How does a binder get a grip on a surface where charged and greasy side chains sit side by side? Acidic groups give up their water reluctantly, while the hydrocarbon next to them is better off covered. That is the problem posed by this site on a MoaD/ThiS family protein from the Asgard group, and the binder facing it is a 126-residue nanobody. The structures and binding effects described here may be plausible, but all are computed rather than measured.

The target sequence: MKVTFSFKGSIFGQKEDLEFNFKEQTTVLEAFRLLIQEIPSLKPLIFEGENSLRSDILVMVNQTDVIAMGLLDSPLKEGQEITVLPLAHGGG

The starting nanobody: QVQLQESGGGLVMTGGSLRLSCAVSGRTYNLYFMAWFRQAPGKEREFVSGMKLSDDSTYSADSVKDRFTISRDKTKNTVYLQMNSLKPEDTAVYYCAAAQYFRKSGYGLPSNFRYWGQGTQVTVSS

The predicted pose of the binder on its target:
């Protein structure tokens, strides 16, 4: 199952999209755990705890804010893009 | 755990051909990009050719793109590098490498690859 991470903001240090292959039924949260396993420098920028993402970022999947909608345990689908943005510049 | 084992290296004359094989074993489900790198004595490891496992699209260094072809056999979990029109400058240790992700402009960076083989020597003589 192809899934793409798109980072919008220089703070993440990712200048371009990252393409991953995940197992069927991989959830949004599981995908982020696999991401930081491969790119550990992203962990403090995305996670604030073992099972919680930072409250100062937006995570969009299929035009939906999955943090705000409580959808982190929702399975991903083939070809989906996960977009990660900071909440407002300087809005820390 | 993923293990990579190269084979098929050896001595070949200028203008000759050689096919390298990389046997892939272990938990291969999360692999996304397979590549060949090479390292000549006194030089840094450099990208040769790579393939996305999602659609088999290929990427090659400009110096080899018309002579080398990466391919795979899905049923044998094996990746190949067909090397044609070999030159003395192709003399190097060739490494198979695997990554769990792909990035378009950085795909040839060794630091992006989690798994590496032991290497196989290719020597091209005049």

Residues are numbered sequentially along each chain, with no antibody numbering scheme. On the target, an acidic loop (E16, D17) leads into a strand (L18 to F22), beside a helix that carries E38 and is followed by I39. The nanobody meets this surface mostly through its CDR3 loop, with help from CDR1 and CDR2. Each variant is compared with the baseline, the best design up to that point, which begins as the starting nanobody.

We begin with Y to F at position 29, in CDR1, and predicted binding holds. Either residue rests against the target's K23 and makes a backbone hydrogen bond to its N21. The hydroxyl seems to add little, and the baseline keeps Y29.

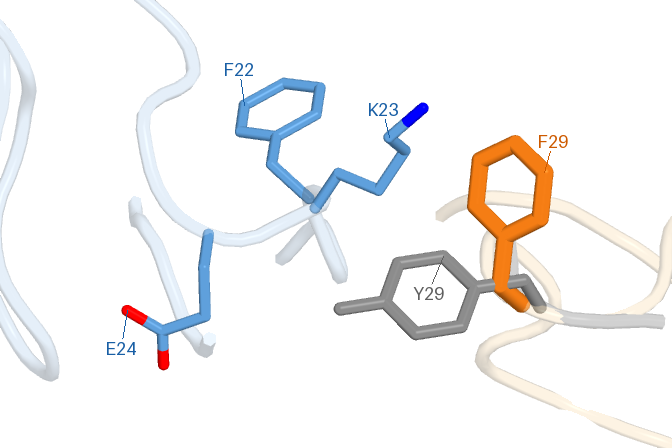
Y to F at position 29 near the target's F22, K23 and E24, with the old side chain in gray, the new one in orange and target residues in blue. Here and below, any dashes link polar atoms that lie close in one sampled model; the discussion ignores those that don't recur across predictions.

Pairing R to Y at position 103 with R to H at position 114, both in CDR3, produces looser predicted binding than the baseline. R103 hydrogen-bonds to the target's Q14 and lies against its E16 and L18, while R114 forms a salt bridge with its E38. The variant has no reliable pose. Shedding positive charge beside an acidic surface could be costly, but this pair cannot tell us which replacement matters, and neither is kept.

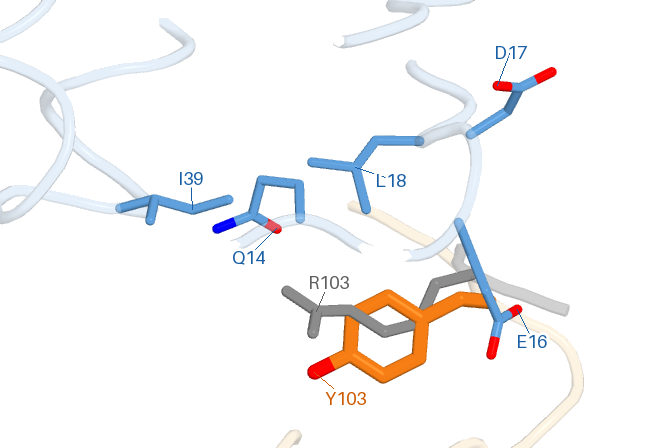
R to Y at position 103, with the target's Q14, E16, D17, L18 and I39.

Y to F at position 32, in CDR1, presumably leaves the binder on par with the baseline. The ring still covers the target's E19, F20 and N21, but the hydrogen bond to E19 goes, as does the one from the binder's Y29 backbone to N21. Those bonds appear dispensable, and the baseline is unchanged.

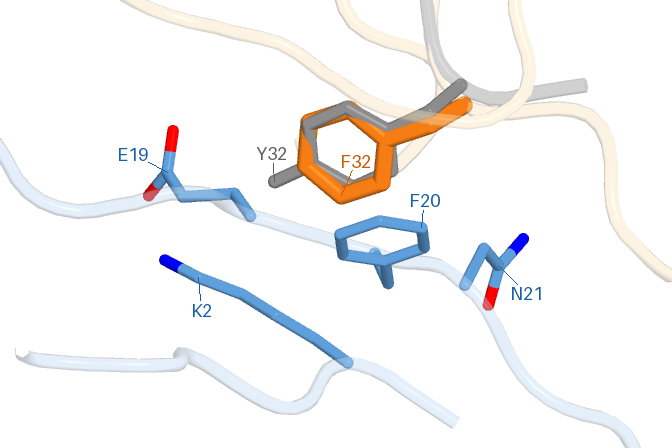
Y to F at position 32, with the target's K2, E19, F20 and N21.

When R to Y at position 114 is introduced alone, predicted binding declines. Arginine both leans on the target's E38 and pairs with its charge, and with tyrosine the complex cannot be placed with confidence. Both variants that remove R114 fare worse, suggesting that the salt bridge is valuable. R114 stays.

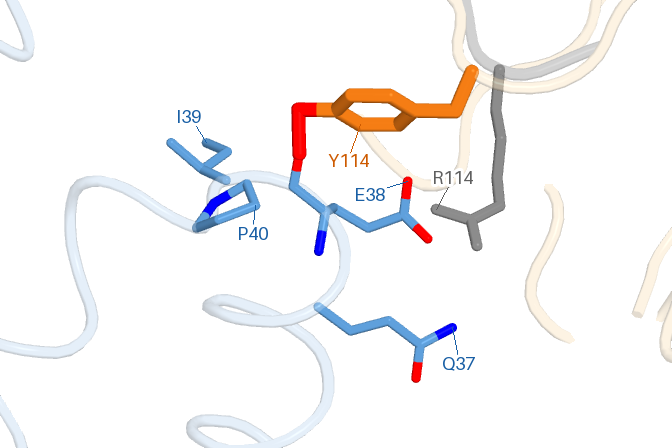
R to Y at position 114, with the target's Q37, E38, I39 and P40.

Next comes S to N at position 105, in CDR3, and predicted binding improves greatly. Serine hydrogen-bonds to the target's E16 through both side chain and backbone, whereas asparagine only grazes the target's K15. Its neighbors shift, however: the binder's R103 gains a salt bridge with E16, and K104 trades its backbone bond to E16 for a backbone-to-backbone bond with the target's D17. The benefit may come from reseating the loop, since asparagine's own contacts do not explain it. This variant becomes the baseline.

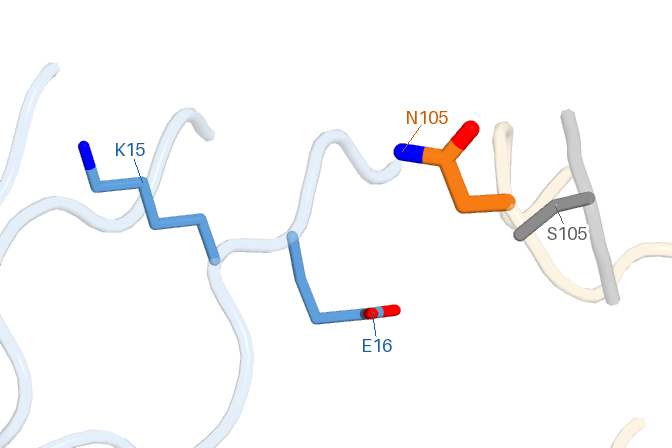
S to N at position 105, with the target's K15 and E16.

Y to D at position 101, in CDR3, produces far looser predicted binding than this new baseline. Tyrosine nestles among the target's L18, F20, E38 and I39, spanning strand and helix. Aspartate yields no dependable pose, plausibly because it is too short to cover that largely hydrophobic patch and brings a negative charge near E38. Y101 is retained.

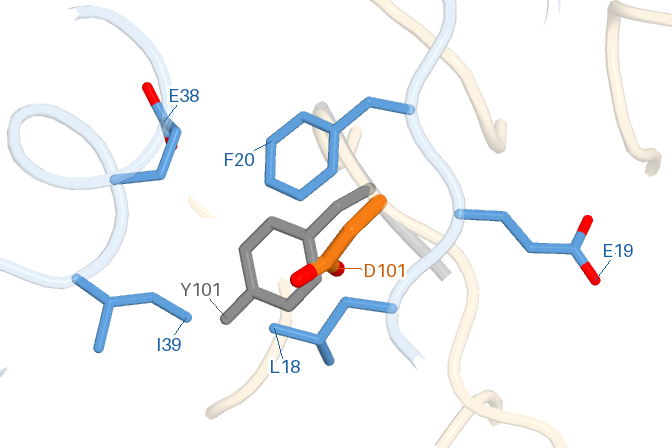
Y to D at position 101, with the target's L18, E19, F20, E38 and I39.

R to S at position 103 presumably makes the binder superior to the baseline. Arginine's salt bridge to the target's E16 and its contact with L18 disappear, leaving serine simply resting against E16. The binder's K104 backbone switches from D17 back to E16. A small residue may let the loop settle more comfortably, and an exposed salt bridge often earns little once the cost of shedding water is paid. S103 joins N105 in the baseline.

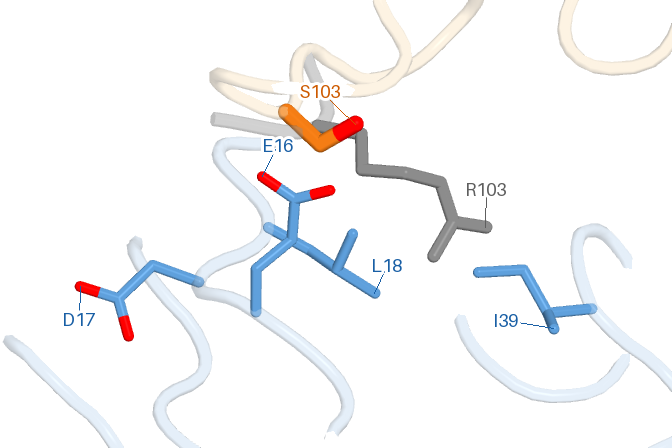
R to S at position 103, with the target's E16, D17, L18 and I39.

When Y to D at position 101 is introduced into this updated baseline, predicted binding drops sharply. The ring's contacts with the target's L18, F20, E38 and I39 again give way to an uncertain pose. Serine at 103 apparently does nothing to compensate, so tyrosine stays.

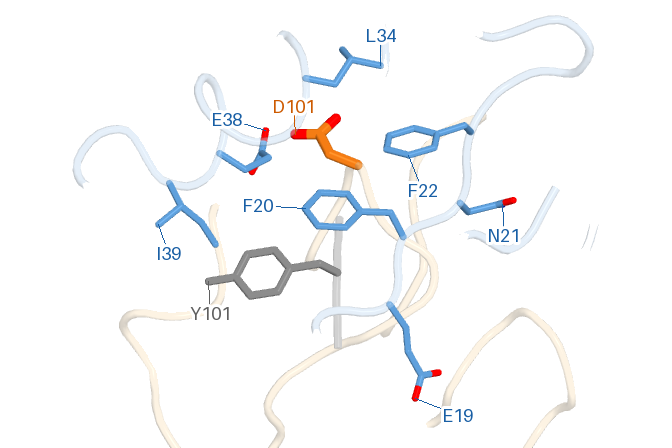
Y to D at position 101, laid onto the earlier design's pose, with the target's E19, F20, N21, F22, L34, E38 and I39.

The replacement to consider now is Q to A at position 100, in CDR3: predicted binding worsens. Alanine touches the target's E38 just as glutamine does, but the binder's S103 loses contact with the target's E16. That hints at a shift along the loop, though the contacts offer no firm explanation. The baseline keeps Q100.

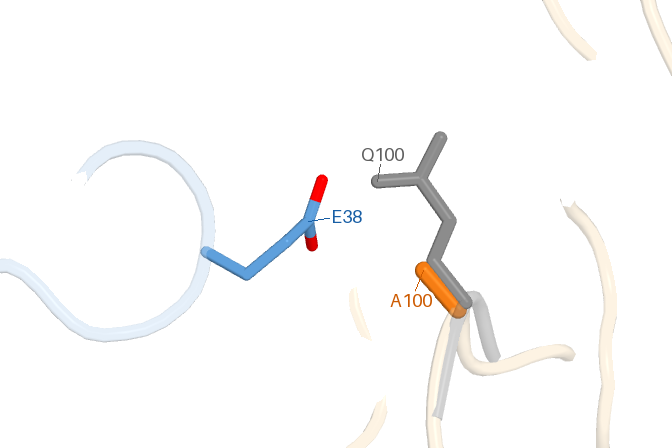
Q to A at position 100, with the target's E38.

Y to R at position 101 produces much looser binding than the baseline, by prediction. Arginine could in principle pair with the target's E38, yet no convincing pose emerges. With both charges faring badly, the likelier need is an uncharged ring over the target's L18, F20 and I39. The replacement is dropped.

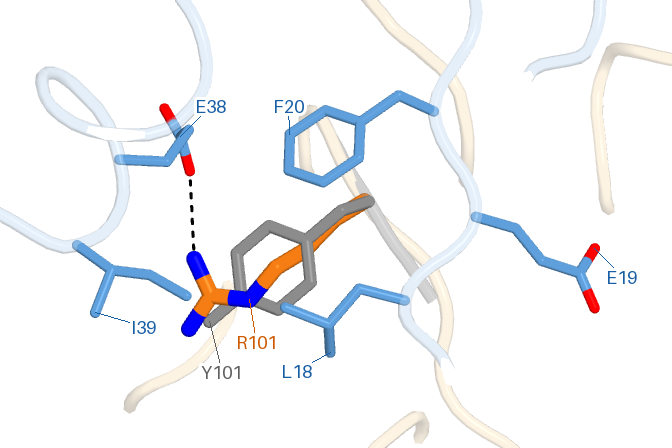
Y to R at position 101, with the target's L18, E19, F20, E38 and I39.

Y to A at position 32, together with Q to A at position 100, presumably makes the binder superior to the baseline. A32 gives up tyrosine's contacts with the target's E19 and N21 and touches only F20, while A100 still meets E38. The backbone hydrogen bond to N21 passes from the binder's Y29 to its L31, as though less bulk lets CDR1 settle differently. Since A100 alone fares worse on the same baseline, the gain probably comes from A32 or from the combination, but A32 is never tested alone. Both are carried forward.

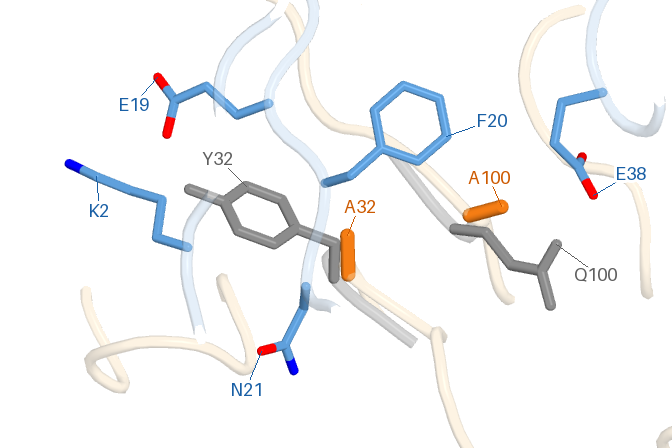
Y to A at position 32 and Q to A at position 100, with the target's K2, E19, F20, N21 and E38.

When L to Y at position 53, in CDR2, is introduced, predicted binding holds steady. Both side chains only brush the target's N21, so the ring seems to find nothing more to grip. L53 remains.

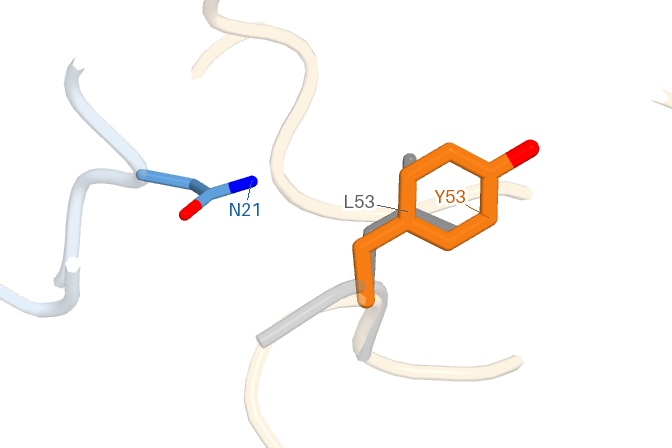
L to Y at position 53, with the target's N21.

We return to Y to D at position 101, now with both alanines present, and predicted binding worsens severely. Once more, no trustworthy pose survives the loss of the ring from the target's L18, F20, E38 and I39. The dependence on Y101 seems to persist as its surroundings change, and the baseline stands.

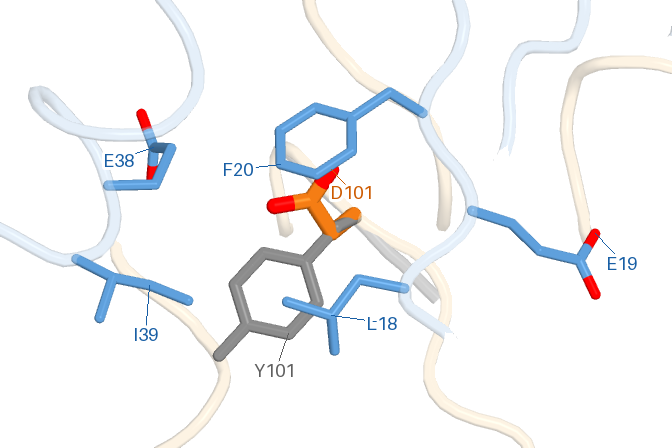
Y to D at position 101, laid onto the earlier design's pose, with the target's L18, E19, F20, E38 and I39.

L to F at position 31, in CDR1, produces predicted binding equivalent to the baseline's. This position reaches the target's N21 through a backbone hydrogen bond, which either residue can supply. L31 is left in place.

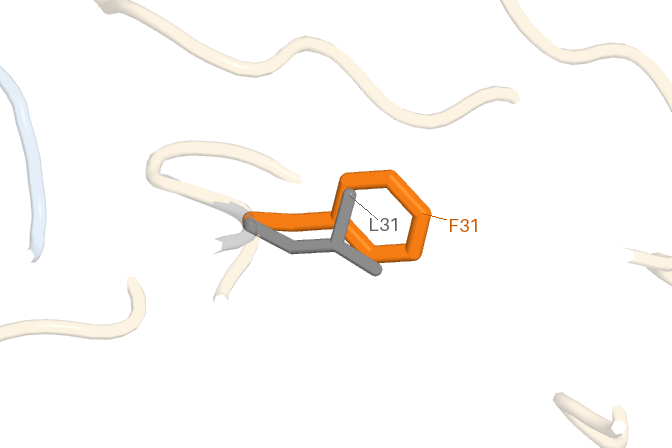
L to F at position 31, with no target residue close enough to be drawn.

F to Q at position 102, combined with S to R at position 103, presumably makes this CDR3 variant far inferior to the baseline. Q102 keeps the backbone-to-backbone bond with the target's E19 but loses phenylalanine's packing against it. R103 leaves the target's E16 for Q14 and L18, and the binder's K104 and N105 both lose the backbone bonds to E16 that they make in the baseline. A new salt bridge from the binder's R27 to the target's E38 apparently cannot make up for this. Either replacement could contribute, and neither is kept.

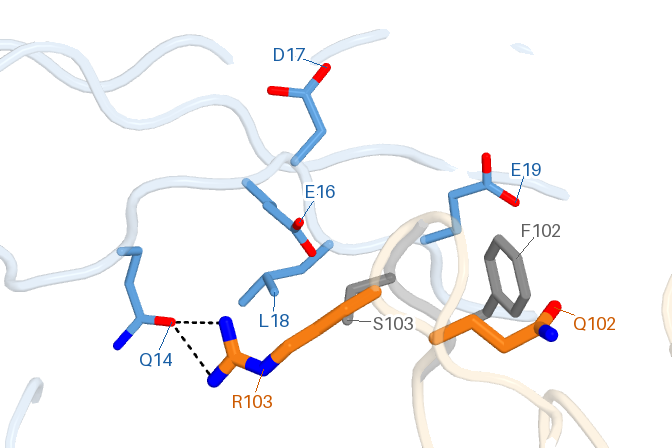
S to R at position 103 and F to Q at position 102, with the target's Q14, E16, D17, L18 and E19.

When F to K at position 102 is introduced, predicted binding declines. The backbone bond to the target's E19 survives, but lysine neither packs against that glutamate nor forms a salt bridge with it. The binder's K52 gains packing on E19 and its G106 gains a backbone bond to the target's E16, seemingly too little to offset the missing ring. F102 stays.

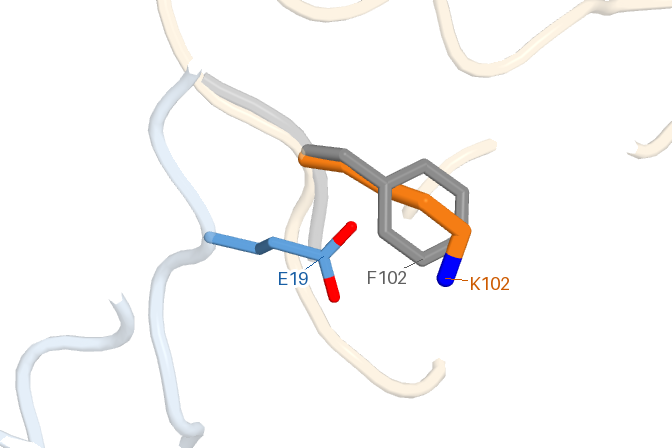
F to K at position 102, with the target's E19.

The best design overall carries Y to A at position 32, Q to A at position 100, R to S at position 103 and S to N at position 105. It is predicted to bind far better than the starting nanobody, with a confidently modelled interface.

Its sequence: QVQLQESGGGLVMTGGSLRLSCAVSGRTYNLAFMAWFRQAPGKEREFVSGMKLSDDSTYSADSVKDRFTISRDKTKNTVYLQMNSLKPEDTAVYYCAAAAYFSKNGYGLPSNFRYWGQGTQVTVSS

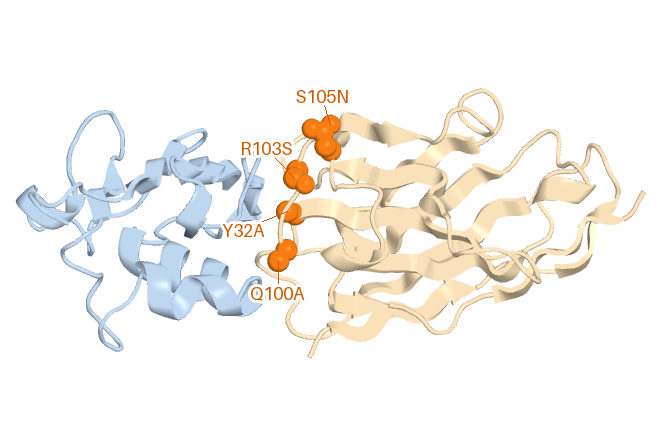
The whole final complex, with the target in pale blue, the binder in pale orange and the side chains that differ from the start as orange spheres.

So what does this target want? The predictions favor an aromatic core in CDR3, with Y101 covering the target's L18, F20, E38 and I39, and F102 lying against E19 while its backbone pairs with the strand. They favor arginine at 114, opposite the target's E38. The binder's K52 also forms a salt bridge with E19, though no variant tests its worth.

Beside the target's E16, the predictions prefer small, polar S103 and N105, with the backbones of K104 and N105 supplying hydrogen bonds. Alanine at 32 and 100 is favored as a pair, while positions 29, 31 and 53 tolerate the aromatic replacements tried without predicted gain. The things to avoid are a charge at 101, losing the ring at 102 or the arginine at 114, and alanine at 100 while Y32 remains. Although the site is acidic, positive charge is not a general remedy: at 101, 102 and 103, the predictions favor uncharged side chains.